Client: Which surface of the target does this binder cover?

Consultant: It covers a patch of TusB, a subunit of a bacterial sulfurtransferase complex, where a largely hydrophobic helix face lies beside a strand near the chain's end, with charged residues nearby. The structures and binding effects we discuss are all predictions, not measurements.

Client: Here is the target sequence: MLYLLGDKIIGSVGVSYAQMDAEAIVVLIKDGVFLDIEAFQDKKIYAMDEDVKRRGMEGRLKDKAEIIGYDKLVDLILENKVVNFV

And here is the starting design, a minibinder of 94 residues: SPAADFYKFAASLEDQLAAEYSEKTGKNYVPDSGYIFNFVDDDGILHLKVTARIVAKENDKPIGDEIVRIIILTMDLKTLEETVEYGDIETVHN

How do they meet?

Consultant: The binder's first helix lies against the target helix bearing Tyr70, while its second strand runs beside target Asn84 and Val86. Each design is built on, and compared with, the best so far, which I call the template.

Client: Is the design with binder Lys8 to Val expected to keep, gain or lose binding?

Consultant: Likely to keep it. Lys8, in the first helix, rests against target Tyr70, and valine does too. This suggests that the contact relies on side-chain carbons more than on the positive charge. The starting design remains the template.

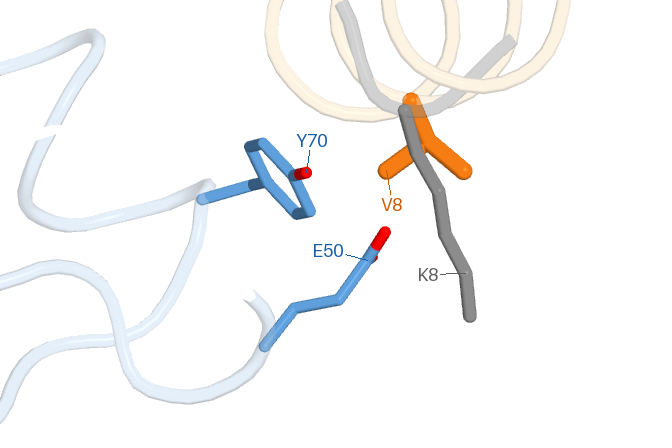
Binder Lys8 to Val near target Glu50 and Tyr70, with the old side chain gray, the new one orange and target residues blue. The close-ups each come from a single predicted structure, whose polar contacts are dashed; the description keeps to bonds found in a majority of the models.

Client: Does Ala4 to Phe render the binder less effective at binding the target?

Consultant: Yes, it is predicted to be far less effective. Ala4, also in the first helix, nestles against target Tyr70 and Asp71. With phenylalanine, the binder cannot be placed reliably. I infer that the ring needs more room than the two helices leave.

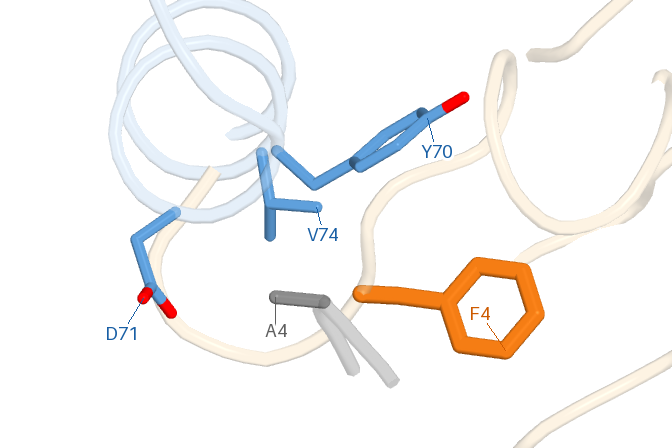
Binder Ala4 to Phe, laid onto the template's pose, with target Tyr70, Asp71 and Val74.

Client: Do binder Tyr7 to Leu and Tyr35 to Phe together weaken binding?

Consultant: Yes, predicted binding falls sharply. In the template, binder Tyr7 spans target Tyr70, Leu73, Val74 and Ile77, while Tyr35, on the binder's second strand, meets target Val86. The design yields no trustworthy complex. Leucine may cover the hydrophobic face poorly, but the two substitutions cannot be judged separately.

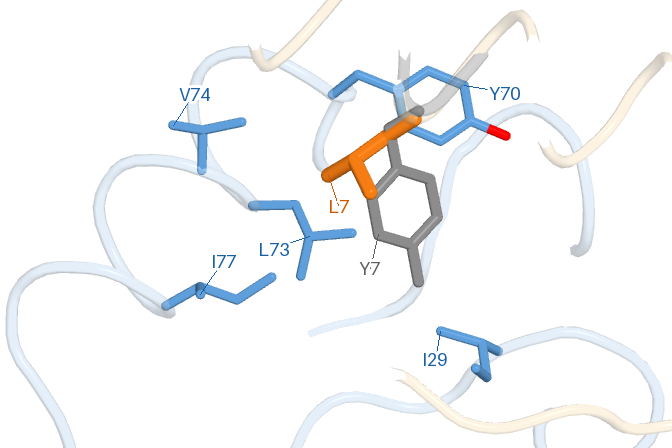
Binder Tyr7 to Leu, with target Ile29, Tyr70, Leu73, Val74 and Ile77.

Client: Should I expect binder Val40 to Glu to keep, gain or lose binding?

Consultant: Likely to lose a great deal. Val40, on the second strand, only grazes target Ile77 and Leu78, and with glutamate the binding arrangement becomes uncertain. Even a light contact may be a costly place for a charge, since these hydrophobic neighbours cannot replace the water around a carboxylate.

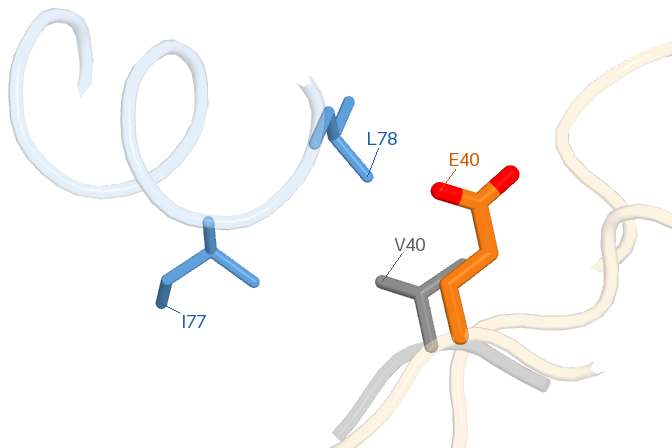
Binder Val40 to Glu, with target Ile77 and Leu78.

Client: Does binder Tyr35 to Ser weaken binding?

Consultant: No, it is predicted to strengthen it. Both side chains touch target Val86, so the contacts alone do not explain the gain. Perhaps a small, neutral residue fits more easily against the end of the target chain. This design becomes the template.

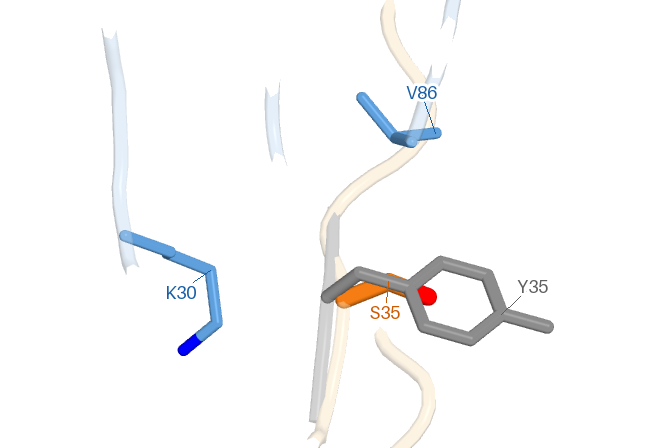
Binder Tyr35 to Ser, with target Lys30 and Val86.

Client: Does Ala4 to Glu make the binder less effective?

Consultant: Yes, much less effective in the prediction. Alanine's fit against target Tyr70 and Asp71 gives way to a complex with no dependable arrangement. Glutamate could repel that aspartate, but neutral phenylalanine fares badly too, so size is the simpler shared explanation.

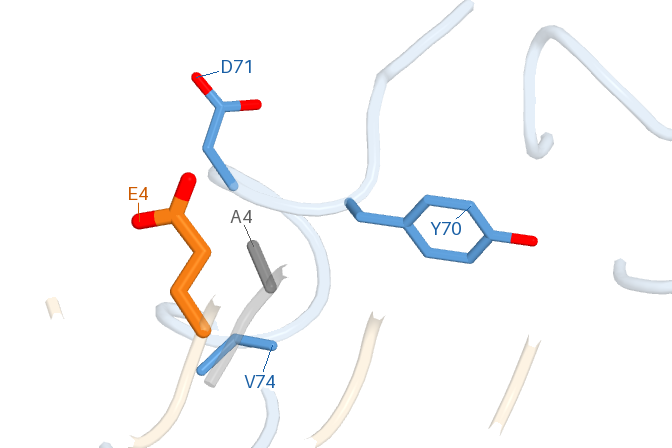
Binder Ala4 to Glu, with target Tyr70, Asp71 and Val74.

Client: What is expected of binder Tyr7 to Met with Asp15 to Glu: binding kept, gained or lost?

Consultant: Likely lost, by a wide margin. Methionine still reaches target Tyr70 and Leu73 but gives up Val74 and Ile77. Binder Glu15, further along the first helix, retains the aspartate's salt bridge to target Arg54. Elsewhere, binder Ala3 picks up target Val74, while binder Ala11 loses target Tyr70 and binder Ile36 loses target Lys30. Reduced hydrophobic coverage is a plausible cause, though either substitution could contribute.

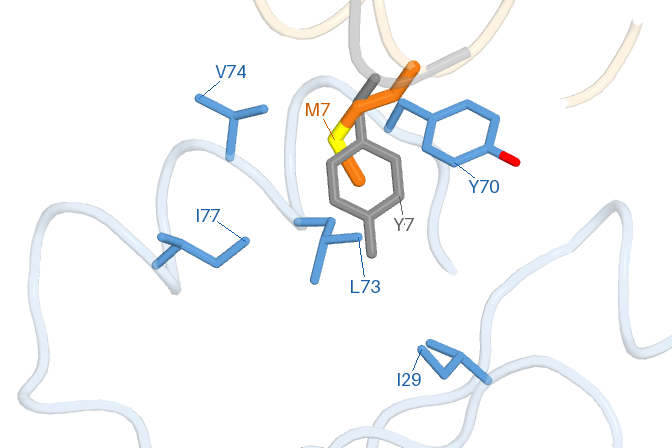
Binder Tyr7 to Met, with target Ile29, Tyr70, Leu73, Val74 and Ile77.

Client: Does binder Ser35 to Asp weaken binding?

Consultant: Yes, it is predicted to. Aspartate lies against target Val86 as serine does, so no missing contact accounts for it. A negative charge may be unwelcome beside that hydrophobic residue. The template keeps serine.

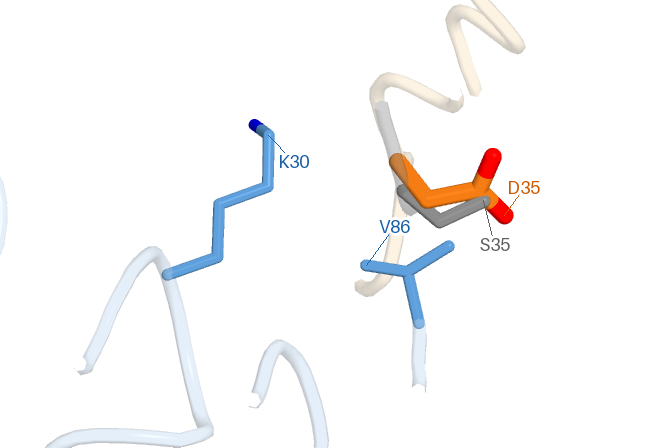
Binder Ser35 to Asp, with target Lys30 and Val86.

Client: Do Phe37 to Tyr and Gly44 to Asp render the binder less effective?

Consultant: No, more effective, as modelled. On the second strand, tyrosine keeps phenylalanine's contacts with target Asn84 and Val86 while adding a hydroxyl to the ring. Binder position 44, on the third strand, has no consistent contact with the target before or after. The contacts leave the gain unexplained, and neither substitution can take sole credit. Both enter the template.

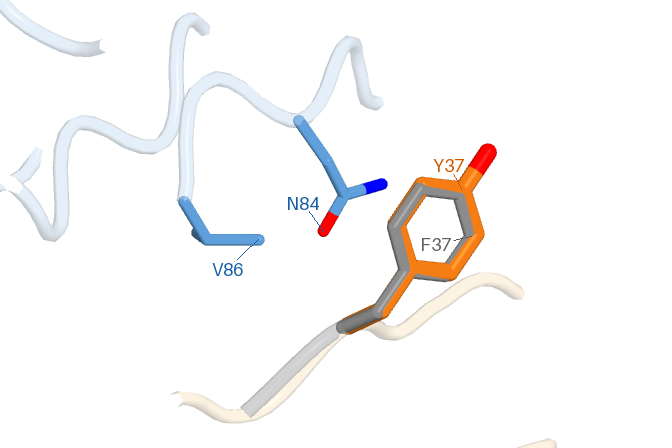
Binder Phe37 to Tyr, with target Asn84 and Val86.

Client: Is binder Asp15 to Ser expected to keep, gain or lose binding?

Consultant: Likely to lose it heavily. Asp15 forms a salt bridge with target Arg54, although it also sits near the like-charged target Glu50. Serine hardly reaches the arginine. The bridge appears to be worth much more than any relief from repulsion.

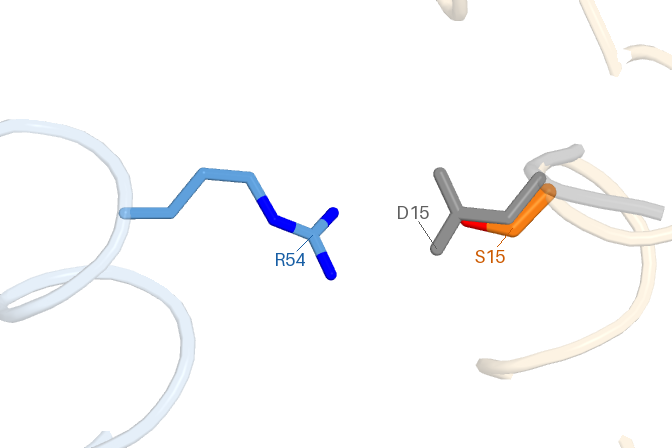
Binder Asp15 to Ser, with target Arg54.

Client: Does binder Ser35 to Glu weaken binding?

Consultant: Yes, and the predicted loss is large. Contact with target Val86 persists, so the reason is again an inference. Both acidic residues do worse than serine, which suggests that negative charge suits this spot poorly, and glutamate's extra length may add to the cost.

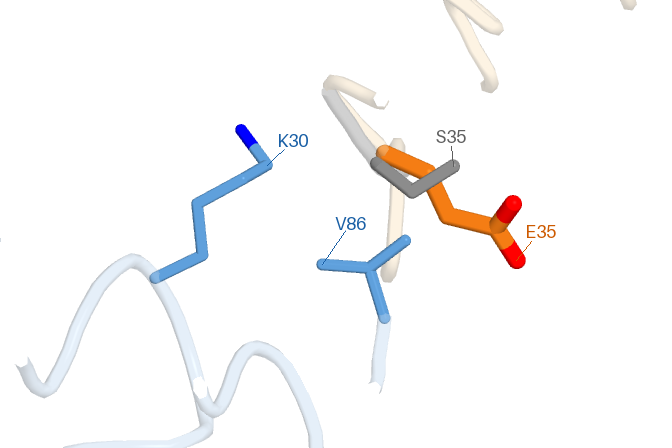
Binder Ser35 to Glu, with target Lys30 and Val86.

Client: Does Tyr37 to Met leave the binder less effective?

Consultant: Yes, it is expected to be less effective. Methionine meets the same target residues, Asn84 and Val86. A flat, rigid ring may give them a better surface than a flexible chain does, though the contacts themselves do not establish that.

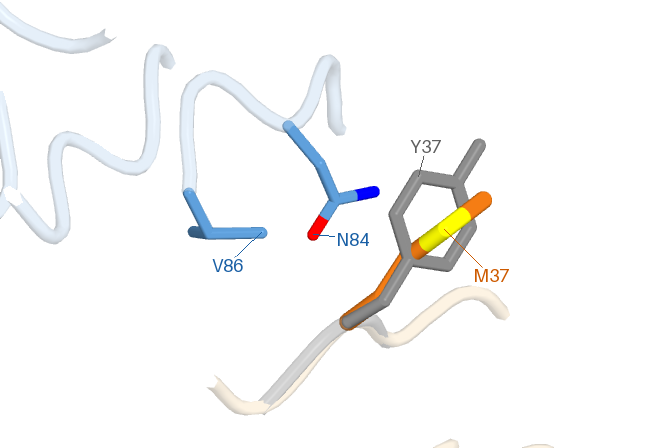
Binder Tyr37 to Met, with target Asn84 and Val86.

Client: Would binder Ser1 to Glu with Tyr37 to Ile keep, gain or lose binding?

Consultant: It would likely lose binding. Ser1, at the tip of the binder chain, has a backbone hydrogen bond to target Asp71. Glutamate loses it and brings negative charge near target Asp71 and Asp75. Meanwhile, isoleucine only brushes target Asn84 and Val86, where tyrosine sits snugly. Either change could be responsible, or both.

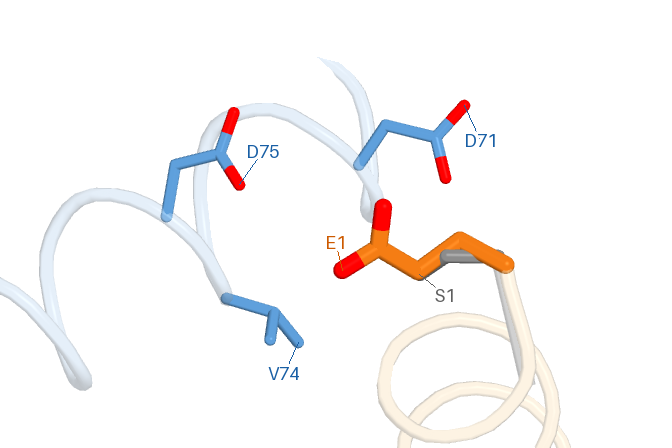
Binder Ser1 to Glu, with target Asp71, Val74 and Asp75.

Client: Does binder Gly34 to Gln weaken binding?

Consultant: Yes, computed binding is weaker. This loop glycine scarcely meets target Lys30, whereas glutamine lies against it, and binder Ala11 gains a backbone hydrogen bond to the same lysine. Added contacts do not explain a loss. Possibly the loop needs a backbone shape that glycine adopts more easily.

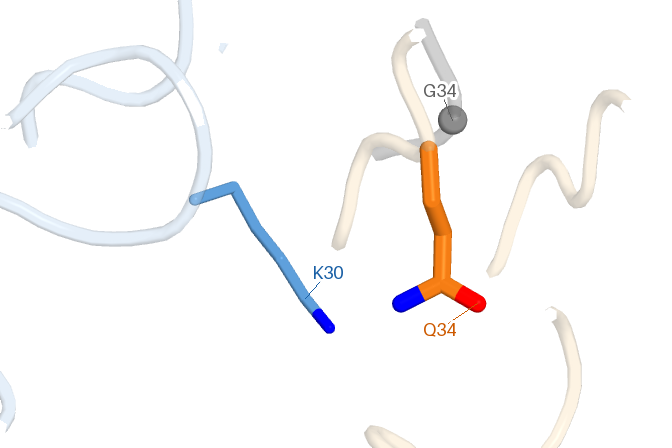
Binder Gly34 to Gln, with target Lys30.

Client: Do Ala11 to Ile and Leu46 to Gly make the binder less effective?

Consultant: Yes, far less, according to the prediction. In the template, Ala11 on the binder's first helix touches target Tyr70, and Leu46 on its third strand just reaches target Ile77. The design has no reliable placement. Isoleucine might crowd the interface, and glycine might destabilize the binder's sheet, but their effects are entangled.

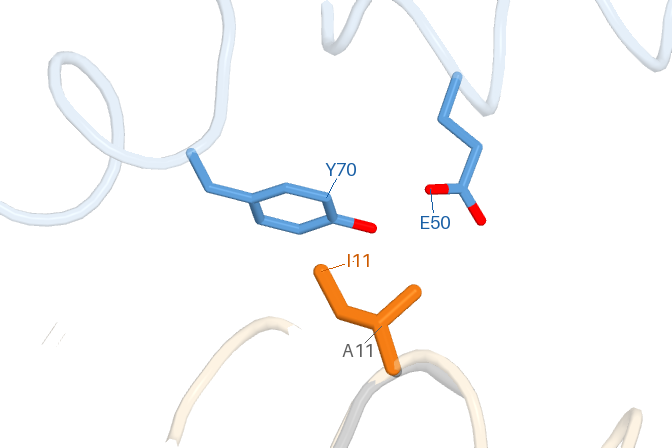
Binder Ala11 to Ile, laid onto the template's pose, with target Glu50 and Tyr70.

Client: Is binder Lys8 to Leu likely to keep, gain or lose binding?

Consultant: Likely to lose binding. Leucine contacts target Tyr70 just as lysine does, so the contacts offer no explanation. Since valine is tolerated on the starting design, I suspect side-chain shape or the changed template more than the missing charge.

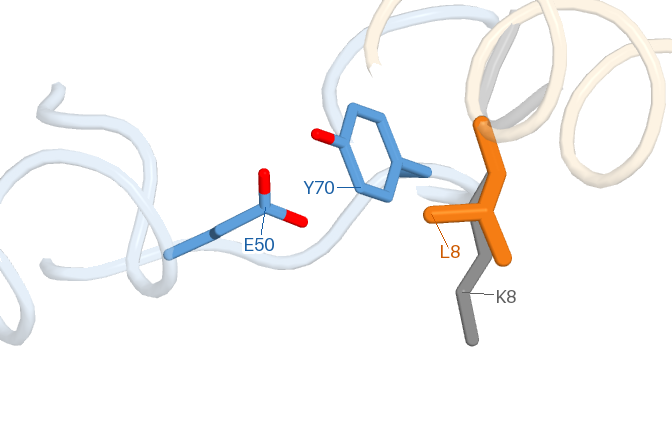
Binder Lys8 to Leu, with target Glu50 and Tyr70.

Client: Does binder Ala4 to Trp weaken binding?

Consultant: Yes, severely, as modelled. Alanine tucks against target Tyr70 and Asp71, but with tryptophan no convincing complex emerges. Phenylalanine, glutamate and tryptophan differ in chemistry and are all larger than alanine, which points to a tight space.

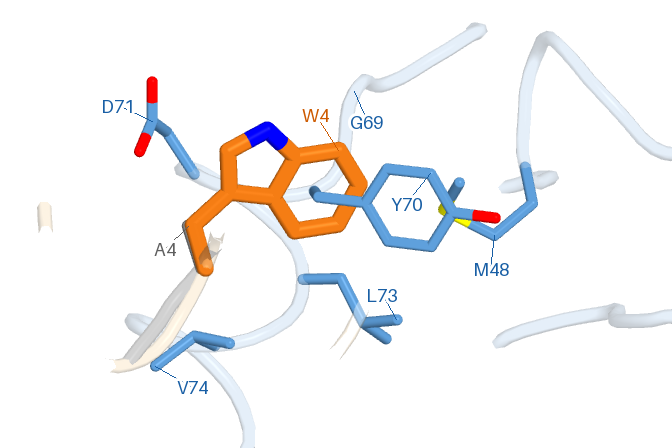
Binder Ala4 to Trp, laid onto the template's pose, with target Met48, Gly69, Tyr70, Asp71, Leu73 and Val74.

Client: Does Asn38 to Ala render the binder less effective?

Consultant: No, it is predicted to be more effective. Asn38, on the second strand, touches target Leu4 and Ile77 and hydrogen bonds to target Asn84 through both backbone and side chain. Alanine retains only the backbone bond. The lost contacts do not explain a gain, but burying a polar amide beside hydrophobic residues may cost more than its hydrogen bond repays. This design becomes the template.

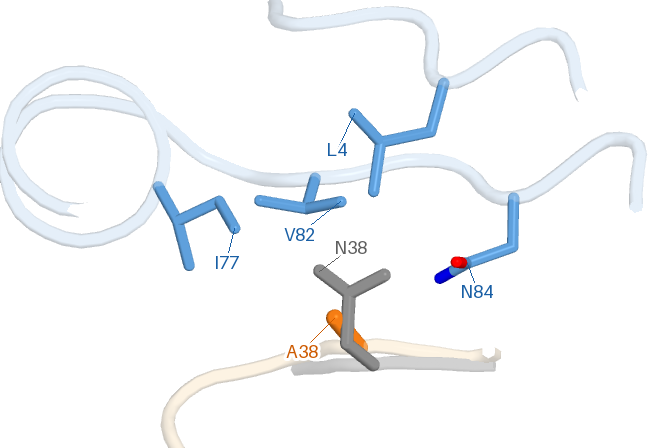
Binder Asn38 to Ala, with target Leu4, Ile77, Val82 and Asn84.

Client: Which design is best overall?

Consultant: That one, which carries Tyr35 to Ser, Phe37 to Tyr, Asn38 to Ala and Gly44 to Asp. It is predicted to bind far better than the start, and its interface is modelled with confidence. Its sequence is: SPAADFYKFAASLEDQLAAEYSEKTGKNYVPDSGSIYAFVDDDDILHLKVTARIVAKENDKPIGDEIVRIIILTMDLKTLEETVEYGDIETVHN

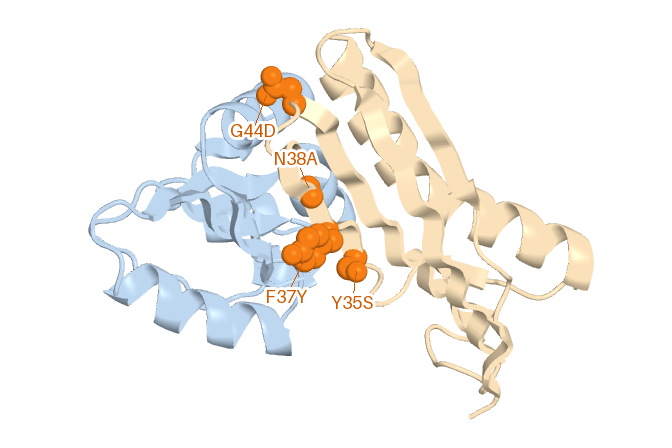
The whole final complex, with the target pale blue, the binder pale orange and side chains that differ from the start as orange spheres.

Client: What does this target want from a binder?

Consultant: On the binder's first helix, the predictions favor a small Ala4, a broad aromatic Tyr7 over the target's hydrophobic helix face, and an acidic Asp15 facing target Arg54. Binder Ala11 sits against target Tyr70, and binder Ser1 bonds to target Asp71, although the evidence for positions 1, 7 and 11 comes only from paired substitutions. Binder position 8 accepts lysine or valine better than leucine. Binder Glu14 bridges to target Lys30, but its importance is untested.

Along the binder's second strand and the loop before it, they favor Gly34, a small neutral Ser35, an aromatic residue at 37 against target Asn84 and Val86, Ala38 with its backbone bond to target Asn84, and a hydrophobic Val40 beside target Leu78. They argue against bulk at binder position 4, acids at 35 or 40, and giving up the salt bridge at 15.